# Redesigning a Minibinder Against a CheW-like Domain

The target is a CheW-like domain-containing protein from Rhodospirillales.

Target sequence: MNQTHDLAAVEPTLELVTMSLGEHAFGVAVKHVHDILGPQQVAAVPLTSEAVLGSINLRGRIVTVLDLAVVLGLKRVTEADRALNVVIADDKELYALMVDNVGEVMTLPCSTLEPLPPTFPAGWRAISNGIFKLPDHLLLTLEPDRILAVIKAQSGKQA

Starting binder, a minibinder: MRIKRYRVTLYVRNGGRPLTLRELLRIAERGKGEARLIIESPDAERIAMRIAAAIMRLLKERGLASEVSIKIEEEEID

Modelled complex:
């Protein structure tokens, strides 16, 4: 009897680690997050994108630290010595996003993900698949591979 | 429904200051500045991430975030 009842009623969901910059909220899929770090001493890296703060040594691996506020053209409200760092994997590369805080981990229906309105900055659309409209605010999704691609294009000065 | 196993590892960098969280301090004193939580559940990834995020928020509120790094990883069940 229940072969047509193969959980088709179960709606697909996306699980997100949320993070904040001031009043702005962002989410990255849980599967991409490897570490949550407190403030870090970052070793500067020359001749790179303005968004690249430098690198850290995370248990023997060199991890690039990106200022998410710069990536998005936003202002950080937390000084770097109190900011948190979320380490994210993109295939074989690890990098960290420096953010003001880490929020709730949320499970949201995929069907409620909406495209970014055309009035949103192009830089946001370049790194996001969409937004979730929550009761009190918007949650912008971040795609780790798209963030890295933007940073590499800025650092490499296109051929 | 498959059971998954996740480990949340807190790496404690104690510059001679004891942590205010009794559980974390006791665990850090037992080990090499590490505390480990094992979660076995079909929902282990989400639960582990919720725990890690909550701990970091609490530590930040207490001015202790610089003392702790949190790793979240899936473990093989063998």
């Amino acid at each position: 009897m229940n072969q047509t009842h193969d959980l088709a009623a179960v709606e697909p969901t996306l699980e997100l680690v949320t993070m904040s910059l001031g009043e702005h909220a962002f989410g990255v899929a849980v599967k991409h997050v490897h570490d949550i770090l407190g403030p870090q001493q970052v070793a500067a890296v020359p001749l790179t994108s303005e968004a690249v703060l430098g690198s850290i040594n995370l248990r023997g691996r060199i991890v690039t630290v990106l200022d998410l506020a710069v990536v998005l053209g936003l202002k950080r409200v937390t000084e770097a010595d109190r900011a948190l760092n979320v380490v994210i994997a993109d295939d074989k590369e690890l990098y960290a996003l420096m953010v003001d805080n880490v929020g709730e981990v949320m499970t949201l229906p995929c069907s409620t993900l909406e495209p970014l309105p055309p009035t949103f900055p192009a830089g946001w659309r370049a790194i996001s698949n969409g937004i979730f409209k929550l009761p009190d605010h918007l949650l912008l999704t971040l795609e780790p591979d798209r963030i890295l691609a933007v940073i590499k294009a800025q650092s490499g000065k296109q051929a | 429904m498959r059971i998954k196993r996740y480990r949340v590892t807190l790496y404690v960098r104690n510059g001679g200051r004891p942590l205010t969280l009794r559980e974390l301090l006791r665990i850090a004193e037992r080990g090499k500045g590490e505390a480990r939580l094992i979660i076995e559940s079909p929902d282990a990834e989400r639960i582990a991430m919720r725990i890690a995020a909550a701990i970091m928020r609490l530590l930040k509120e207490r001015g202790l975030a610089s003392e702790v790094s949190i790793k979240i990883e899936e473990e093989e069940i063998d």

Every structure and every effect on binding described here was computed from models, and none was measured.

## Step 1: replacements at Glu45, Arg57, Lys60 and Ser69

The starting binder was the first template. It received tyrosine in place of Glu45, asparagine in place of Arg57, asparagine in place of Lys60 and valine in place of Ser69. The combination was predicted to bind far more weakly, so the template stayed as it was. In the template, binder Arg57 lay against the target's Val102 and Gly103, hydrogen-bonded to the backbone of Gly103 and formed a salt bridge with Glu104. Binder Lys60 reached the backbone of the target's Arg82 and covered Leu84 and Asn101. Asparagine is shorter and uncharged, so losing both long basic side chains may have contributed. The new complex could not be modelled reliably, and the four replacements were not separated.

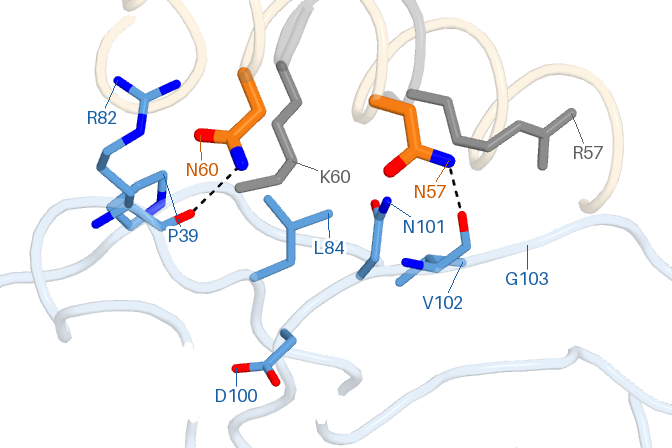
Asparagine in place of binder Arg57 and Lys60 (old side chains gray, new ones orange), with target residues including Arg82, Leu84, Val102 and Gly103 in blue. These views use one predicted model apiece and draw its polar contacts as dashes; only those that persist from model to model count as bonds in the text.

## Step 2: replacements at Ile3, Ile27 and Lys71

Valine in place of Ile3, leucine in place of Ile27 and arginine in place of Lys71 were together predicted to be harmless, with no clear change in rank. The template was kept. Binder residues 3 and 27 had no steady contact with the target before or after. On strand 3, Lys71 sat against the target's Asp35 and Arg59, and Arg71 did the same. Both side chains are long and positively charged, which probably explains why so little changed: each can approach Asp35, and each also brings its charge near that of Arg59.

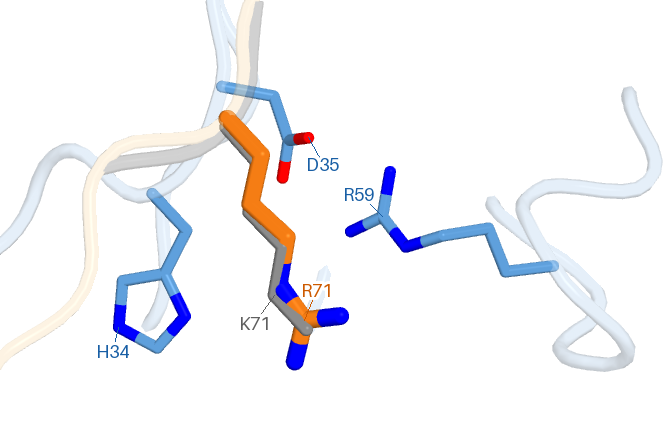
Arginine in place of binder Lys71, near the target's His34, Asp35 and Arg59.

## Step 3: replacement at Lys60

Histidine in place of Lys60, on helix 2 of the binder, ranked about level with the template, which was not updated. The lysine's hydrogen bond to the backbone of the target's Arg82 was absent from the new model, but His60 still lay against Leu84 and Asn101. Its flat ring may have preserved enough contact to offset the missing bond.

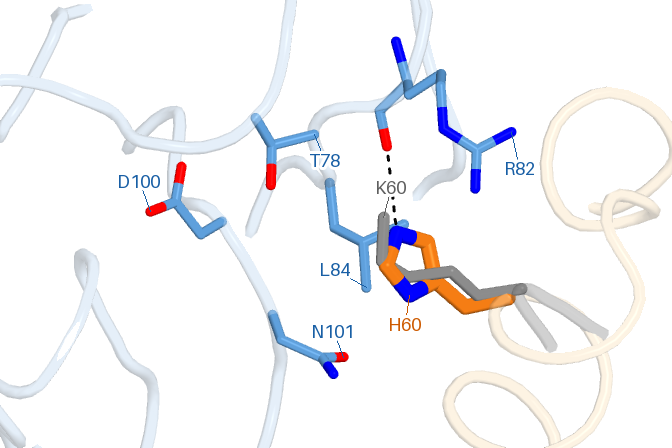
Histidine in place of binder Lys60, near the target's Arg82, Leu84 and Asn101.

## Step 4: replacement at Ala53

With phenylalanine in place of Ala53, in the middle of helix 2, predicted binding was essentially the same, and the template remained in place. The small alanine had only grazed the target's Ile36, Val102, Gly103 and Val105. Phe53 settled firmly against Val17, Ile36 and Val102, a good chemical match between a large aromatic ring and greasy neighbors. Elsewhere, however, binder Met49 gave up its contact with Val105 and Arg57 its contact with Gly103. These losses may have cancelled the gain.

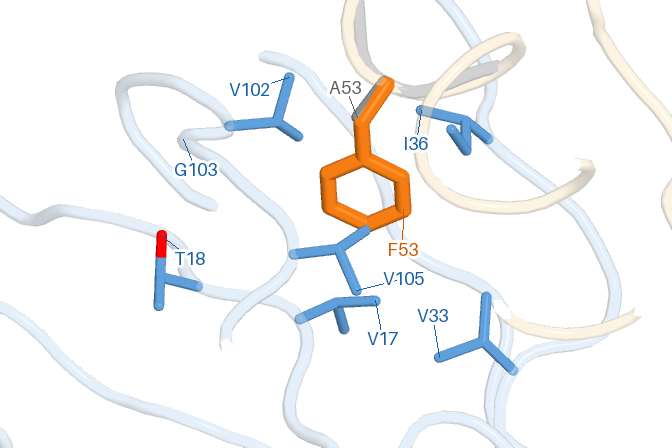
Phenylalanine in place of binder Ala53, near the target's Val17, Ile36 and Val102.

## Step 5: replacements at Glu45, Arg57, Ser69 and Lys71

This step combined asparagine in place of Glu45, leucine in place of Arg57, methionine in place of Ser69 and arginine in place of Lys71. The result ranked far worse, and none of the four was carried forward. Leucine cannot supply the charge that Arg57 offered to the target's Glu104, nor its side-chain hydrogen bond to the backbone of Gly103, so that position is a plausible contributor. It was not tested alone, though, and the model gave no trustworthy new contacts. Arginine at position 71 had been harmless in step 2, which makes it a less likely culprit.

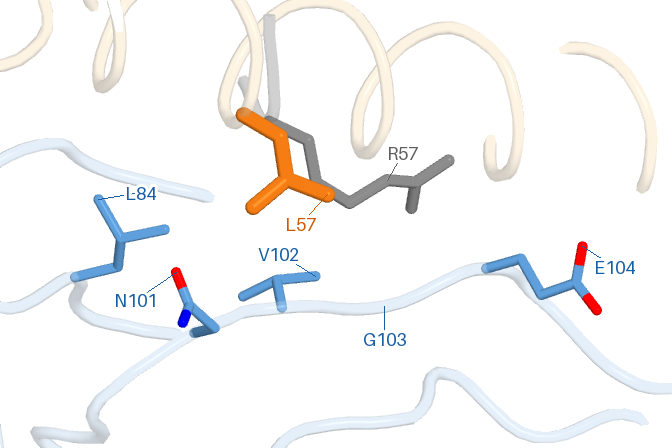
Leucine in place of binder Arg57, near the target's Val102, Gly103 and Glu104.

## Step 6: replacement at Lys71

Proline in place of Lys71 was predicted to be severely harmful, and the template was retained. Here a single replacement accounts for the whole effect. Lys71 lies on strand 3 between Ile70 and Ile72, whose backbones pair with the target's Ile36 and His34. Proline has no backbone N–H to donate and fits poorly within strands, so it probably disturbed this edge. No dependable pose was available to show how.

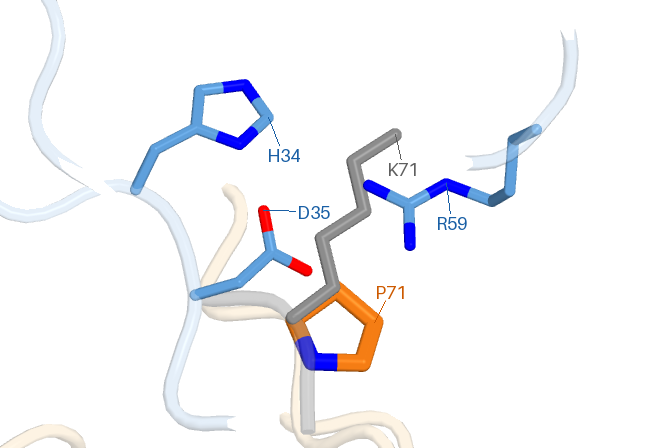
Proline in place of binder Lys71, near the target's His34, Asp35 and Arg59.

## Step 7: replacement at Pro18

Glycine in place of Pro18, in a loop of the binder, was predicted to bind more tightly, and the design carrying Gly18 became the new template. Neither residue had a steady contact with the target, so the interface does not explain the gain. Glycine is much more flexible than proline, and the loop may have benefited from that, but this is only a possibility.

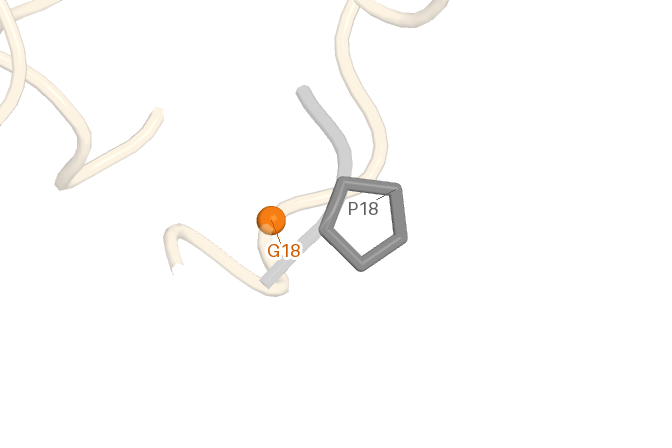
Glycine in place of binder Pro18, with the old binder laid onto the new pose and no target residue close enough to be drawn.

## Step 8: replacement at Ala53

Phenylalanine in place of Ala53, now alongside Gly18, gave no clear change in predicted binding, and the template stood. The ring again covered the target's Val17, Ile36 and Val102, and binder Met56 newly touched Val102. In exchange, Met49 lost Val105, Met56 lost Gly38, and the salt bridge between binder Arg57 and target Glu104 disappeared. As before, a better greasy fit in one place seems to have been paid for in others.

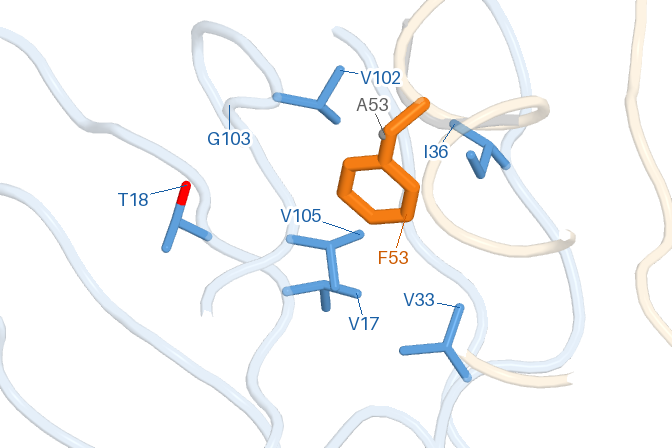
Phenylalanine in place of binder Ala53 in the Gly18 template, near the target's Val17, Ile36 and Val102.

## Step 9: replacement at Glu67

Glutamine in place of Glu67, in a binder loop, was predicted to be harmless, and the template did not change. The replacement removes a negative charge while keeping a similar size. Neither side chain had a steady contact with the target, which fits the lack of effect.

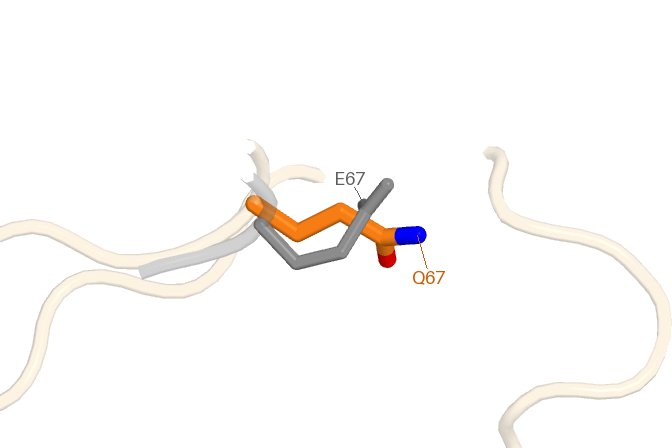
Glutamine in place of binder Glu67, with no target residue close enough to be drawn.

## Step 10: replacements at Gly33, Ala53 and Lys71

Asparagine in place of Gly33, phenylalanine in place of Ala53 and serine in place of Lys71 came together, and the trio ranked about the same as the template, which was kept. Residue 33 stayed clear of the target. Phe53 covered Val17, Val33, Ile36 and Val102, while the short Ser71 made only glancing contact with His34, Asp35 and Arg59. Binder Ser69 gained Leu37, but Met56 lost Gly38 and Ile72 lost its side-chain contact with Asp35. The mixed gains and losses are consistent with a level result.

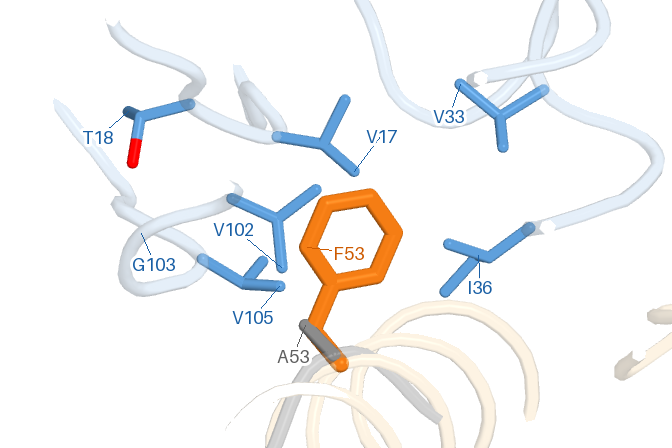
Phenylalanine in place of binder Ala53, one of three replacements in this step, near the target's Val17, Val33, Ile36 and Val102.

## Step 11: replacements at Met49, Ala52, Lys60 and Ile72

Alanine in place of Met49, valine in place of Ala52, histidine in place of Lys60 and serine in place of Ile72 were together predicted to bind far more weakly. All four were dropped. Met49 had filled a greasy patch formed by the target's Val17, Val30, Val33 and Val105; alanine is too small to do the same, which may have mattered. Histidine at 60 had been tolerated alone in step 3. The new pose was unreliable, so the damage cannot be assigned to one residue.

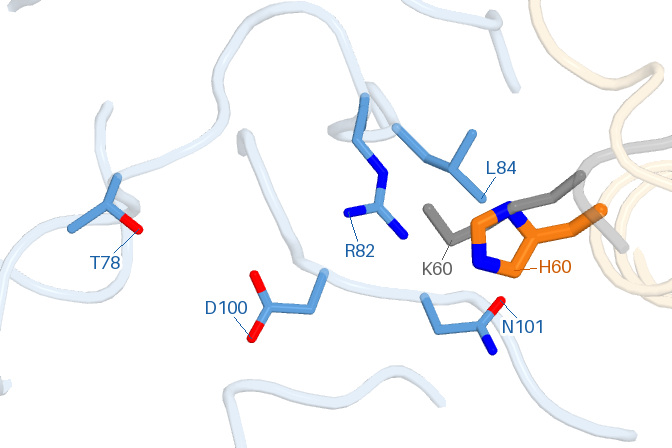
Histidine in place of binder Lys60, one of four replacements in this step, near the target's Arg82, Leu84, Asp100 and Asn101.

## Step 12: replacement at Arg46

Glutamine in place of Arg46, on helix 2, ranked level with the template, which was left alone. Arg46 had rested against the target's Glu15 and formed a salt bridge with it. Gln46 kept the contact but not the charge pairing, and gained a hydrogen bond to Thr107; binder Arg50 also gained one there. These new polar contacts may have compensated for the lost salt bridge.

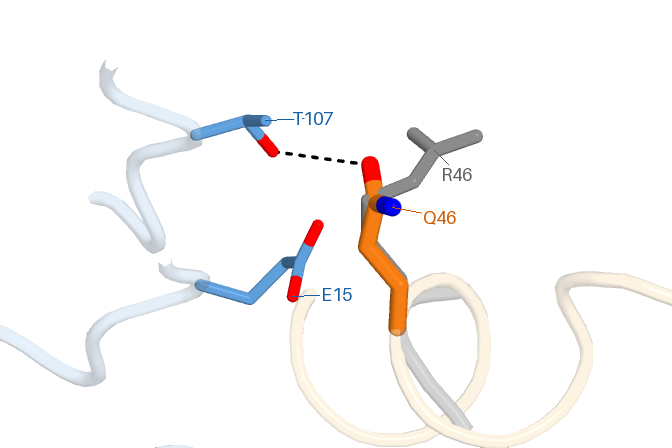
Glutamine in place of binder Arg46, near the target's Glu15 and Thr107.

## Step 13: replacements at Met49, Arg50 and Lys71

Histidine in place of Met49, glutamate in place of Arg50 and serine in place of Lys71 were together predicted to be helpful, and all three entered the template. His49 still covered the target's Val17, Val30 and Val33, and its side chain added hydrogen bonds to the backbones of Val30 and Val33. It gave up Val105, which Glu50 continued to touch, as Arg50 had. Ser71 made only light contact but no longer placed a positive charge near Arg59. The new bonds of His49 are a reasonable explanation, though the three replacements were never separated, and binder Arg57 lost its salt bridge with Glu104.

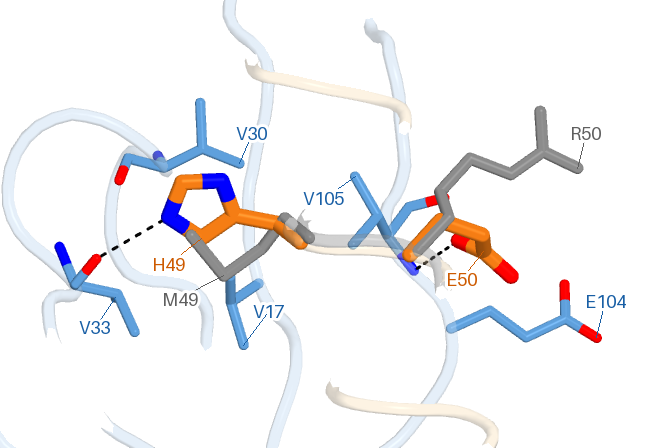
Histidine in place of binder Met49 and glutamate in place of Arg50, near the target's Val17, Val30, Val33 and Val105.

## Step 14: replacements at Tyr11, Arg46, Arg57 and Ile72

Arginine in place of Tyr11, lysine in place of Arg46, serine in place of Arg57 and lysine in place of Ile72 made a design that ranked far worse, and the template was unaffected. Tyr11 had lain against the target's Arg59, where an arginine would bring two positive charges together. Serine at 57 is too short to replace the arginine's reach to Val102, Gly103 and Glu104. Either could have hurt, but the model was not dependable and the effects remain tangled.

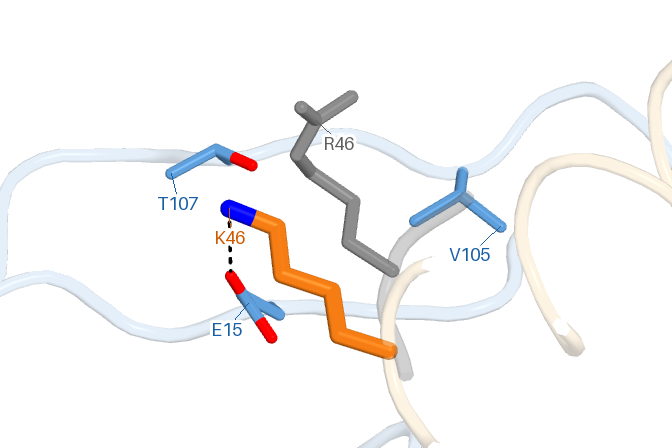
Lysine in place of binder Arg46, one of four replacements in this step, near the target's Glu15, Val105 and Thr107.

## Step 15: replacement at Ala53

Phenylalanine in place of Ala53, this time beside His49, was predicted to make little difference, so Ala53 stayed in the template. The ring met Val17, Val33, Ile36, Val86 and Val102 of the target, and binder Ile70 newly touched Ile36. The contacts looked richer, yet the ranking did not move, and the contacts do not explain why.

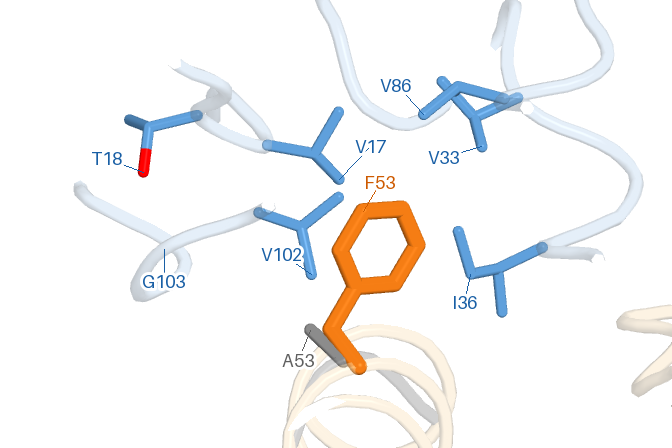
Phenylalanine in place of binder Ala53 in the His49 template, near the target's Val17, Val33, Ile36, Val86 and Val102.

## Step 16: replacements at Asn14, Gly16, Ala53 and Lys60

Proline in place of Asn14, alanine in place of Gly16, phenylalanine in place of Ala53 and histidine in place of Lys60 were together predicted to bind more tightly, and all four joined the template. Phe53 covered the same greasy patch as in step 15. His60 kept the hydrogen bond to the backbone of Arg82 and the contacts with Leu84 and Asn101, and added a hydrogen bond to Asn101. That extra bond may have helped. Residues 14 and 16 touched nothing on the target, and their share is unknown.

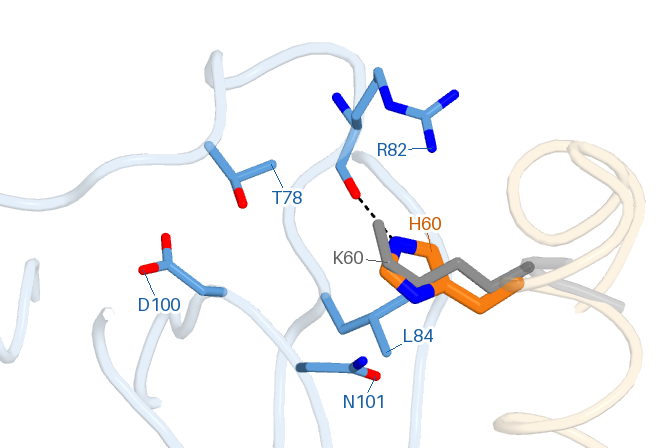
Histidine in place of binder Lys60, one of four replacements in this step, near the target's Arg82, Leu84 and Asn101.

## Step 17: replacements at Arg2, Asp43 and Arg62

Glutamate in place of Arg2, Asp43 and Arg62 was predicted to be harmless overall, and the template was not altered. Residues 2 and 62 had no steady contact with the target in either form. Glu43, longer than the aspartate, came near the target's Glu15. Two negative charges there should repel, but any cost was too small to show.

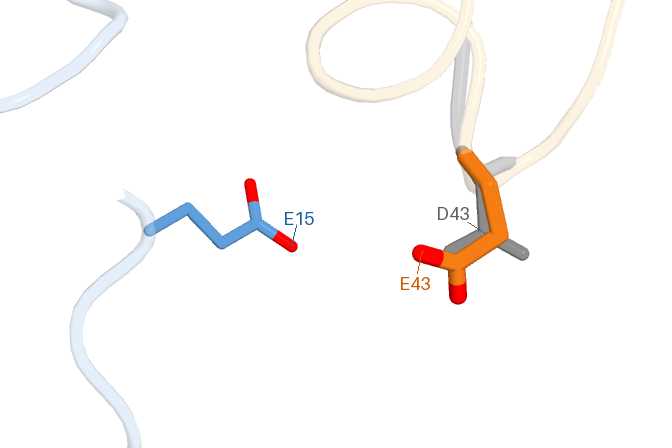
Glutamate in place of binder Asp43, one of three replacements in this step, near the target's Glu15.

## The final design

The best design overall was the one from step 16. It carries Pro14, Ala16, Gly18, His49, Glu50, Phe53, His60 and Ser71, and it was predicted to bind far more tightly than the starting binder. Whether it binds in reality is unknown.

Final binder: MRIKRYRVTLYVRPGARGLTLRELLRIAERGKGEARLIIESPDAERIAHEIAFAIMRLLHERGLASEVSISIEEEEID

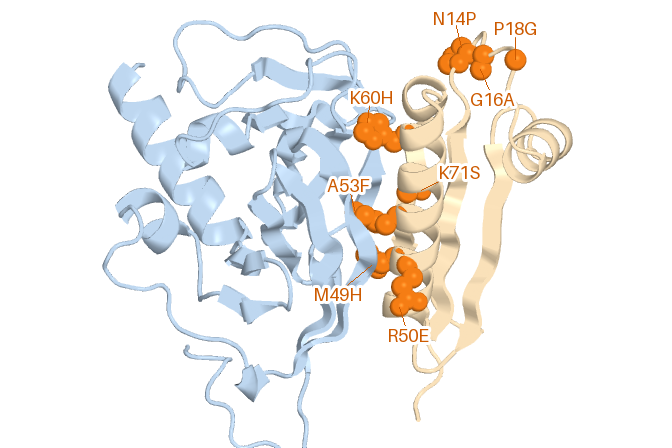
The whole final complex, with the target pale blue, the binder pale orange and the side chains that differ from the start shown as orange spheres.

## What this target wants from a binder

The predictions favor a helix whose inner face suits the target's greasy patch. Position 53 accepts a large aromatic side chain against Val17, Ile36 and Val102, though phenylalanine alone never improved the ranking. Position 49 favors a side chain that covers Val17, Val30 and Val33; histidine, which also bonds to their backbones, appeared in a better design, while alanine appeared in a much worse one. Both results came from combinations.

At position 60, histidine can stand in for lysine beside Leu84 and Asn101. At position 57, keeping arginine near Val102 and Gly103 is the cautious choice: asparagine, leucine and serine each appeared in much weaker designs, always with other changes. Near Glu15, position 46 tolerates arginine or glutamine.

Strand 3 should keep its backbone pairing with His34 and Ile36. Position 71 tolerates arginine and, in combinations, serine, but proline is the clearest thing to avoid. Finally, the gain from Gly18 is a reminder that loops away from the interface can matter, even when the contacts do not show why.